# Binding an exposed strand edge on a universal stress protein

An exposed β-strand edge poses a double chemical problem. Its backbone needs hydrogen-bond partners in the proper register, while the side chains around it need a surface that matches their shape and polarity. Here the edge belongs to a universal stress protein from Micropruina sp., and its partner is a 75-residue minibinder. All structures and outcomes below are computed predictions, plausible but untested by experiment.

Target sequence: MKWKNLVVGVDGSASSRAALQWAYDVALAQNAELTTLMTWRPVPPPPSGSASTYNPEYDDTDQAAVAEKELLEIIRDELGDDPAVLIRPKVLAGRAAKALIDASQDADLLVVGSRGIGGFAGMLLGSVSQHVAAHAVCTVVVVRSPSGDESATVADGLSSSDDPS

Starting binder: MSLRERARIIFEVASKRGLIEAQEIDGFFVIRILGSSFPGFDEFFIIVNNNERFVEEFYRELPEDVREEVEERMR

The predicted pose of the binder on its target:
């Protein structure tokens, strides 16, 4: 395989950390660039028309900075302080599936985590992973974390039925 | 021949030859690469969603004798 631009979805879960490590190892072997994509949920703004002082907790810029700090900590935890691959951390407001699908247009490979029980028999696609697989325009790789400390991916936290219906 | 028919033949031959495990799940080809040179494991899956680029790159990386069997099945 000749992949030069990889995108991995990161939410801090064990599955997304395994996906990050896998994507890094592939990018290293292929001499590729790796985009690490995290999304965050906007907090609704206060009602308009108030003369209230600007509240930085509701500022999208401050939420983006918090998300970026979290993403950088995850990258450092998993890959160390000086990774050999060019890593492009990216944070976006909104739904993880849409962000990943949009990113797939410029990616050779899109990597996501998933929980699962060994082999195909117990494989479960979360709603984000299933939605991404259905709509992404590049190859999607699903990486399972080792058993034990698995948590849901961002997909499970965003598995609202509103999008499919 | 459709991309889906071509992909099915390619993945069936590769699976018969022990290079992958393959299954169709929810209308997608789900592939586990066996003995890959990637530091991946048999703990990851590749979902192939109407992606001609992946199918053709995978085909091109197959051993020549495997590719010959694929071509025989397509005739």
């Amino acid at each position: 395989m000749k992949w030069k631009n990889l995108v991995v979805g990161v939410d801090g879960s064990a599955s997304s950390r395994a996906a990050l490590q896998w994507a890094y190892d592939v990018a290293l072997a292929q001499n590729a660039e790796l985009t690490t994509l995290m999304t965050w949920r906007p907090v609704p703004p206060p009602p308009s028309g108030s003369a209230s002082t600007y509240n930085p907790e509701y500022d999208d810029t401050d939420q983006a900075a918090v998300a970026e700090k979290e993403l950088l900590e995850i990258i450092r935890d998993e890959l160390g302080d000086d990774p050999a691959v060019l890593i492009r951390p990216k944070v976006l407001a909104g739904r993880a599936a849409k962000a990943l699908i949009d990113a797939s247009q410029d990616a050779d490979l899109l990597v996501v985590g998933s929980r699962g029980i060994g082999g195909f028999a117990g494989m479960l696609l979360g709603s984000v992973s299933q939605h991404v697989a259905a709509h992404a325009v590049c190859t999607v790789v699903v990486v399972r974390s080792p058993s034990g400390d698995e948590s849901a991916t961002v997909a499970d936290g965003l598995s609202s039925s509103d999008d499919p219906s | 021949m459709s991309l889906r028919e071509r992909a099915r033949i390619i993945f069936e031959v590769a699976s018969k030859r022990g290079l992958i495990e393959a299954q169709e799940i929810d209308g997608f080809f789900v592939i586990r690469i066996l003995g890959s040179s990637f530091p991946g494991f048999d703990e990851f899956f590749i979902i192939v969603n109407n992606n001609e680029r992946f199918v053709e790159e995978f085909y091109r990386e197959l051993p020549e004798d495997v590719r010959e069997e694929v071509e025989e099945r397509m005739r």

At the start, the binder's third strand pairs with the target's edge, F45 bonding backbone to backbone with target V142, and I47 with target V140. On one side, binder Q23, V30 and R32 gather around target F120. On the other, the binder's second helix lies near the target's N-terminus.

Each variant is made from, and compared with, the baseline, meaning the best design so far. Residues belong to the binder unless marked as the target's.

## The paired strand and its flanks

Should I46→K + F58→W be adopted, the target is predicted to be held more weakly. I46, on the third strand, rests against target V141, while F58, on the second helix, has no stable partner. The variant cannot be placed reliably, so its contacts are unknown. Putting a charge beside a valine is a plausible cost, but the bulkier tryptophan could also contribute.

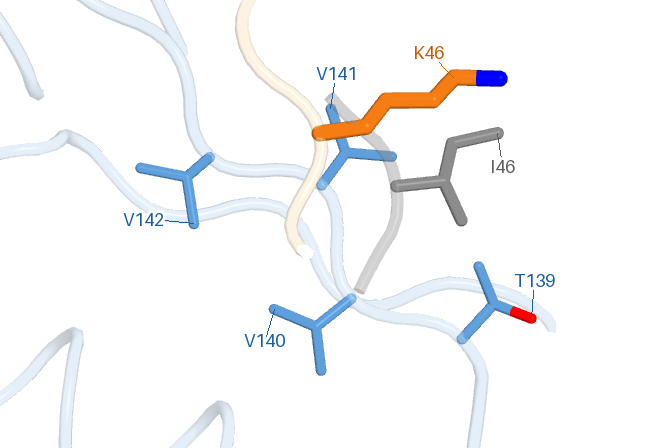
I46→K beside target T139, V140, V141 and V142, with the old side chain gray, the new one orange and the target's residues blue. These views use one predicted model apiece and draw its polar contacts as dashes; the description keeps to bonds found in a majority of the models.

F45→L on the binder leaves predicted binding about level with the baseline. Leucine keeps the backbone bond to target V142 and the packing on target F120 and M123, exchanging contact with target R144 for target I117. An aromatic ring seems unnecessary here. The starting design remains the baseline.

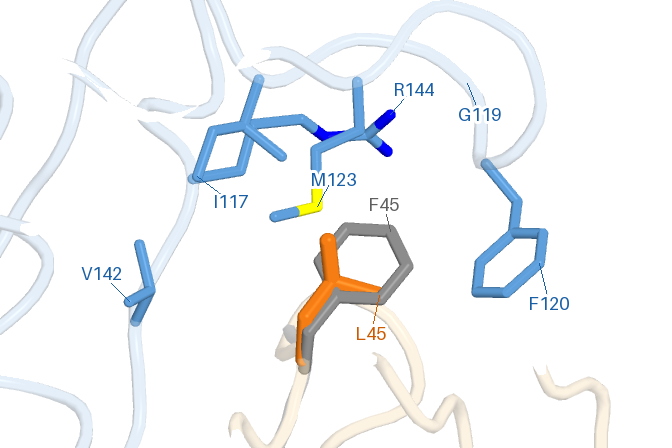
F45→L among target I117, F120, M123, V142 and R144.

On this prediction, F28→N + F45→Y would make binding little different. On the second strand, F28 covers target A133 and A134, which asparagine only grazes. Y45 keeps the backbone bond and target F120 but gives up target M123 and R144. Loop residues F38 and F41 now reach target W22, perhaps offsetting those losses. Neither mutation is kept.

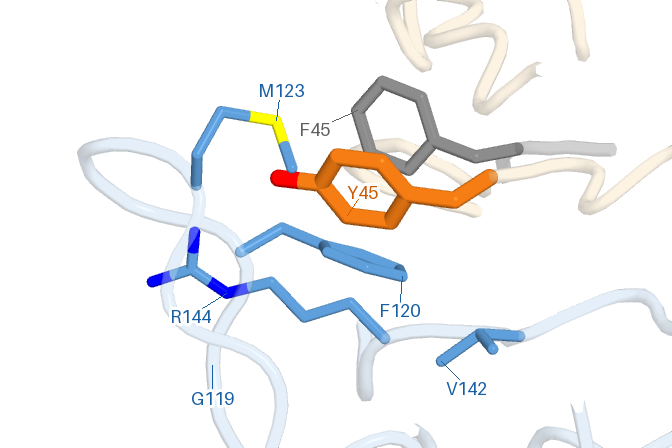
F45→Y with target F120, M123, V142 and R144.

With F54→R, the target is expected to be held more weakly. This second-helix phenylalanine lies against target M1 and T139, and with arginine there the binder finds no dependable pose. As the mutation stands alone, it suggests that this spot suits a nonpolar ring better than a flexible, charged chain.

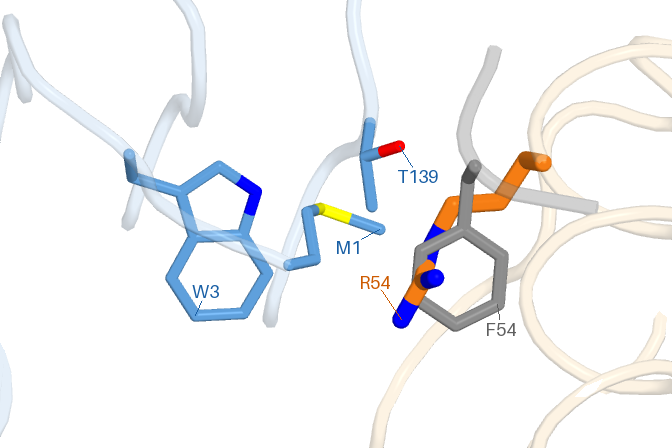
F54→R near target M1, W3 and T139.

F44→A on the binder brings predicted binding up against the baseline. F44, in the loop before the third strand, touches target W22, V141 and V143, and alanine keeps only the tryptophan. However, G40 gains a backbone hydrogen bond to target W22, and F41 settles on target W3 and W22, while F38 and P39 leave target V26 and D25. Removing bulk apparently lets the loop find a better seat. F44→A is carried forward.

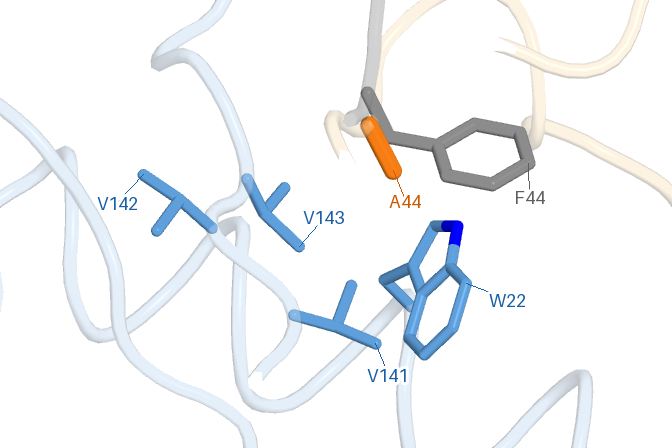
F44→A beside target W22, V141, V142 and V143.

## The loop after the strand and the second helix

On this prediction, F45→M + N49→L + F58→I would make binding weaker. In the baseline, loop residue N49 hydrogen-bonds to the backbone of target A133, A136 and C138, which a leucine side chain cannot do. Neither L49 nor M45 holds a lasting contact, so the bond to target V142 goes too. I58 only brushes target M1, where F58 had come to rest. The blame cannot be divided among the three.

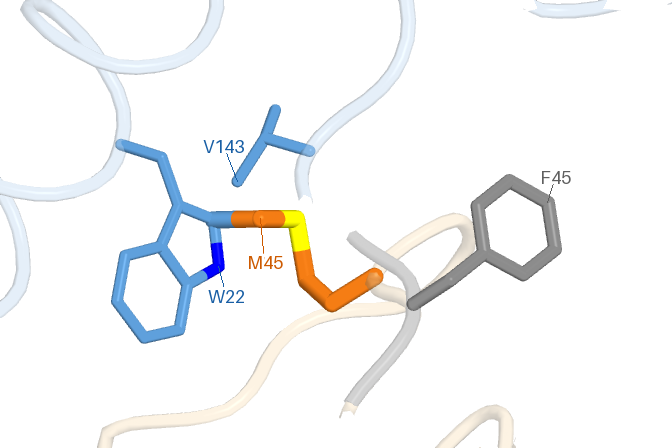
F45→M with target W22 and V143, the old binder laid onto the new pose.

Should Q23→W + N49→Q + E57→Y be adopted, the modelled hold on the target becomes far weaker. The baseline has first-strand Q23 on target F120, N49 making its backbone bonds, and second-helix E57 bonded to the backbone of target K2. No trustworthy pose emerges for the variant. Glutamine retains the amide but may overshoot asparagine's partners, and either new aromatic could also interfere.

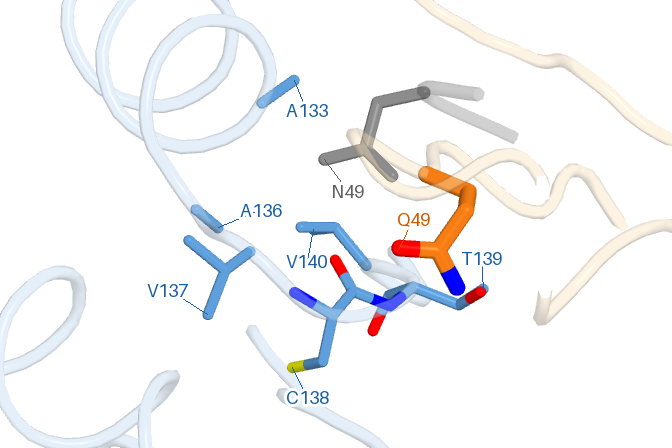
N49→Q near target A133, A136 and C138, the variant laid onto the earlier design's pose.

E57→V on the binder sends computed binding down from the baseline. Valine has no polar side chain to bond with the backbone of target K2, and the binder's placement becomes uncertain. Losing that link probably matters, though β-branched valine is also a poorer fit for a helix.

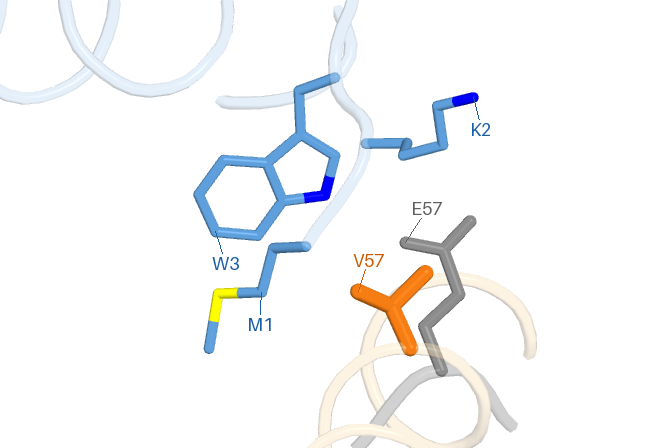
E57→V beside target M1, K2 and W3.

By this prediction, N51→D + F58→Y would make binding far stronger. N51 only skims target V137, C138 and T139, whereas D51 sits against target C138 and hydrogen-bonds to both the backbone and side chain of target T139. Y58 lacks the contact F58 had with target M1. The pose shifts, bringing F41 onto target L109 and E57 against target K2, while the backbone bonds of G40 and E43 to target W22 and R144 lapse. A carboxylate is a strong hydrogen-bond acceptor, which offers one explanation, but neither mutation is tested alone. Both enter the baseline.

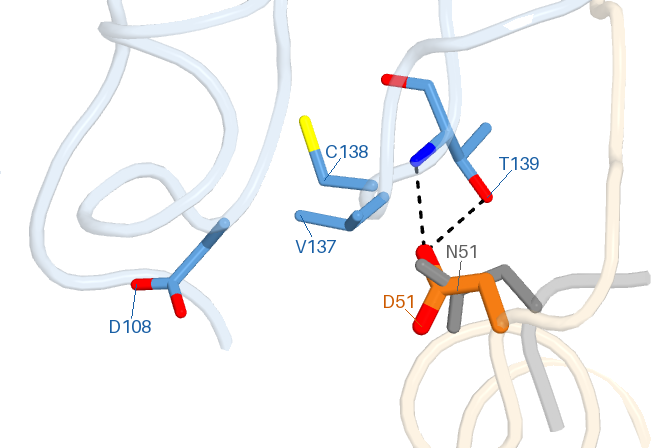
N51→D with target D108, V137, C138 and T139.

## The charged flanks and the loop before the strand

If E43→D + F45→E + R53→K is adopted, the target is predicted to be held more tightly. E45 preserves the backbone bond to target V142 and the packing on target M123 and R144, and adds a salt bridge to that arginine. K53 keeps the salt bridge R53 made with target D108, while also lying against target W3 and bonding to the backbone of target K2. Position 43 has no regular partner before or after. Better polar matching at either flank could explain the gain, and all three are carried forward.

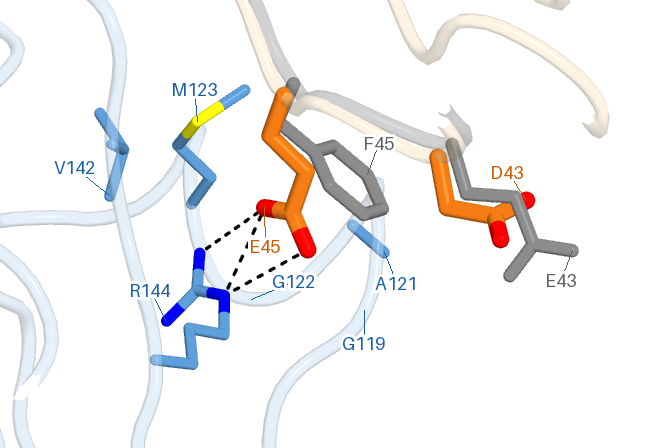
F45→E + E43→D near target M123, V142 and R144.

D42→Y + V55→I on the binder lowers predicted binding relative to the baseline. Unlike D42, loop residue Y42 makes a backbone hydrogen bond to target W22, while helix position 55 stays out of contact. F41, A44 and I46 also gain packing. These added contacts do not explain the decline.

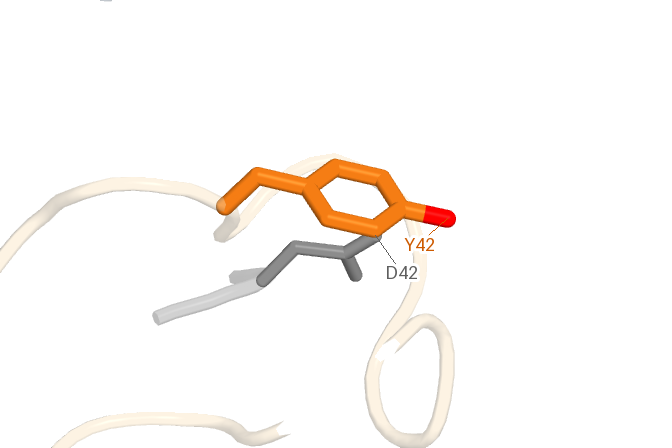
D42→Y, with no target residue close enough to be drawn.

On this prediction, S36→P + P39→L + R60→E would make binding much weaker. L39 reaches target W3 and W22, which P39 did not, and E60 removes a positive charge near target K2. Position 36 remains unengaged. But the pose moves, F41 leaves target W3 and L109, and E45 loses its packing on target R144. Relocating a proline may reshape the loop, with leucine competing for the place of F41.

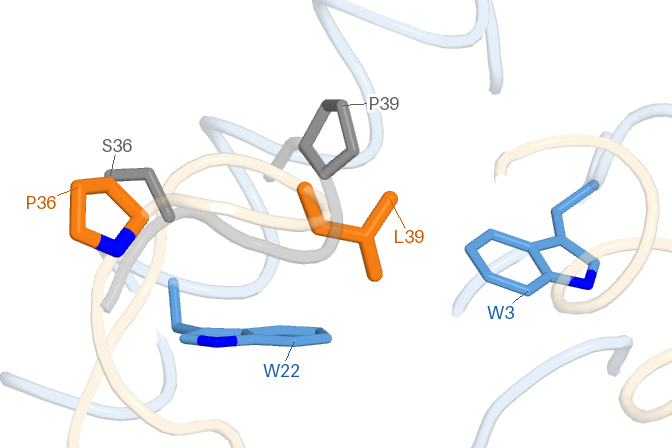
P39→L + S36→P with target W3 and W22, the old binder laid onto the new pose.

Should P39→L + N49→K be adopted, the target is expected to be held far more weakly. L39 again takes up target W3 as F41 leaves target W3 and L109, and E45 again loses packing on target R144. N49 bonds to the backbone of target A133 and A134 in this baseline, while K49 keeps only the first bond and leans on target C138. Either loop could account for the loss.

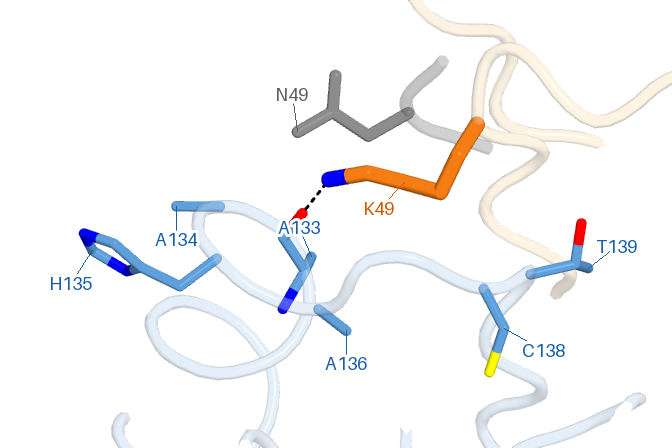
N49→K among target A133, A134, A136 and C138.

## The second helix and the rim of the interface

E57→V on the current binder puts modelled binding far below the baseline. E57 now lies against target K2 and W3, and valine again leaves the complex without a reliable arrangement. The penalty is larger than before, suggesting that the present pose depends more on glutamate's reach, and perhaps on its charge near the target's lysine.

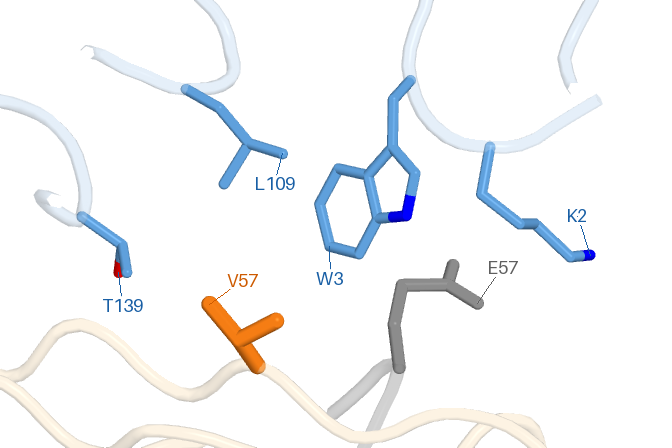
E57→V near target K2, W3, L109 and T139, the variant laid onto the earlier design's pose.

By this prediction, Y58→F + M74→L would make binding weaker. Neither position 58 nor third-helix position 74 touches the target consistently, before or after. Yet E45 and I47 lose packing on target R144 and V142 respectively, and K53 loses its bond to target K2. The effect seems indirect, possibly passing through the binder's own packing.

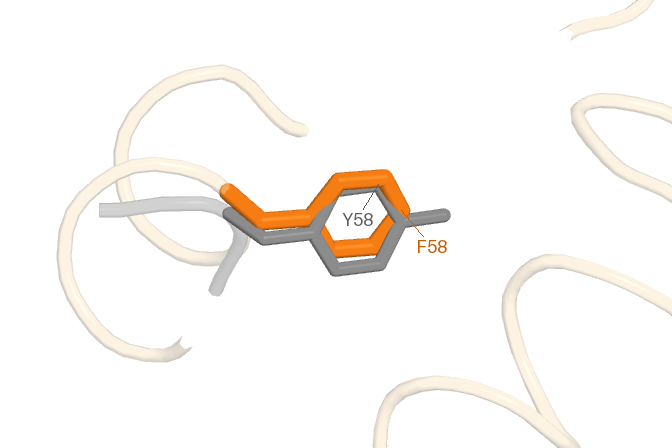
Y58→F, with no target residue near enough to be shown.

With L19→F + D42→Y + N49→K, the predicted hold on the target is much weaker. Loop position 19 stays clear of the interface, and Y42 gains packing and hydrogen bonds with target W22 and D25. K49 bonds to target A134 but no longer to target A133, while E45 loses packing on target R144 and K53 its bond to target K2. The new contacts apparently cannot repay those losses.

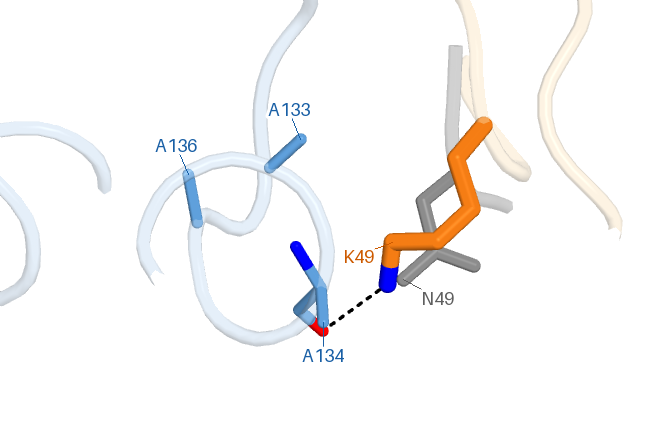
N49→K beside target A133, A134 and A136.

Q23→N + R60→F on the binder takes computed binding down from the baseline. Asparagine, one methylene shorter than glutamine, no longer reaches target F120. F60 removes the like charge near target K2 but gains no partner. Elsewhere, R32 approaches the similarly positive target R144, and I47 loses packing on target V142. Poorer coverage of the target's phenylalanine may contribute, though it is not isolated.

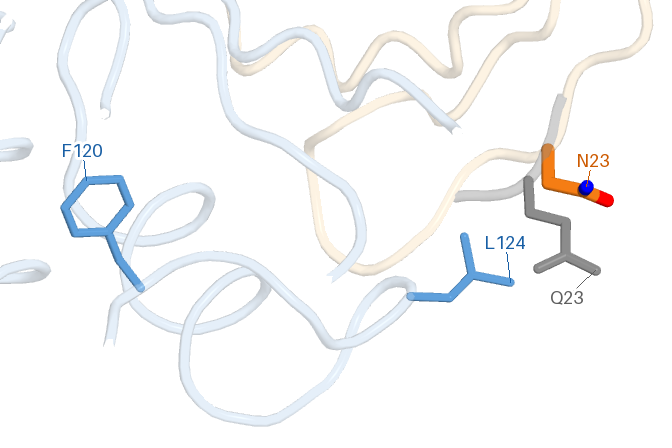
Q23→N near target F120 and L124.

On this prediction, D42→Y + N49→K + E57→V would make binding far weaker. D42 has no steady partner, but N49 bonds to target A133 and A134, and E57 rests on target K2 and W3. The variant's pose is too uncertain to read. E57→V alone is very costly on this baseline, so it could be enough to explain the result.

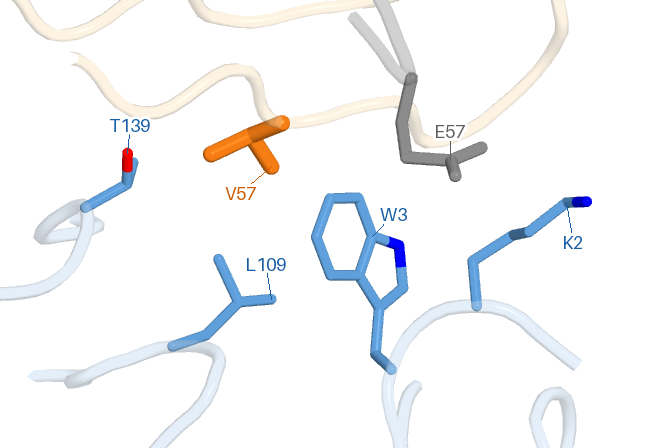
E57→V with target K2, W3, L109 and T139, the variant laid onto the earlier design's pose.

## The whole interface

The best design carries E43→D + F44→A + F45→E + N51→D + R53→K + F58→Y. It is predicted to bind far better than the start, and its interface is modelled with confidence.

Final binder: MSLRERARIIFEVASKRGLIEAQEIDGFFVIRILGSSFPGFDDAEIIVNNDEKFVEEYYRELPEDVREEVEERMR

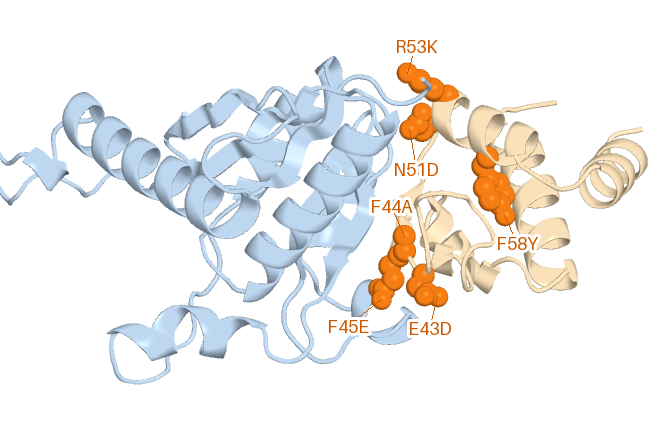
The final complex, with the target pale blue, the binder pale orange and the side chains that differ from the start as orange spheres.

The predictions favor a strand that pairs with target V142 and V140 through positions 45 and 47, with nonpolar I47 against target A133 and V142. Beside it, Q23, V30 and R32 cover target F120. In the preceding loop they favor a small residue at 44 and an aromatic F41 seated on target W3, W22 and L109.

Polar side chains are favored where they meet specific partners: a short amide at 49 for the backbone of target A133 and A134, a short acid at 51 for target T139, a positive charge at 53 for target D108, and glutamate at 57 alongside target K2 and W3. Position 45 tolerates leucine or tyrosine, but glutamate can also pair with target R144. The support for E45, D51, K53 and Y58 comes from grouped mutations, as does the case for keeping Q23 and N49.

The clearest things to avoid are valine at 57 and arginine in place of the ring at 54. Less directly, the predictions disfavor lysine at 46, leucine at 39, tyrosine at 42, and leucine, glutamine or lysine at 49. Several variants add contacts and still lose predicted affinity, so a new contact should be judged together with what it displaces.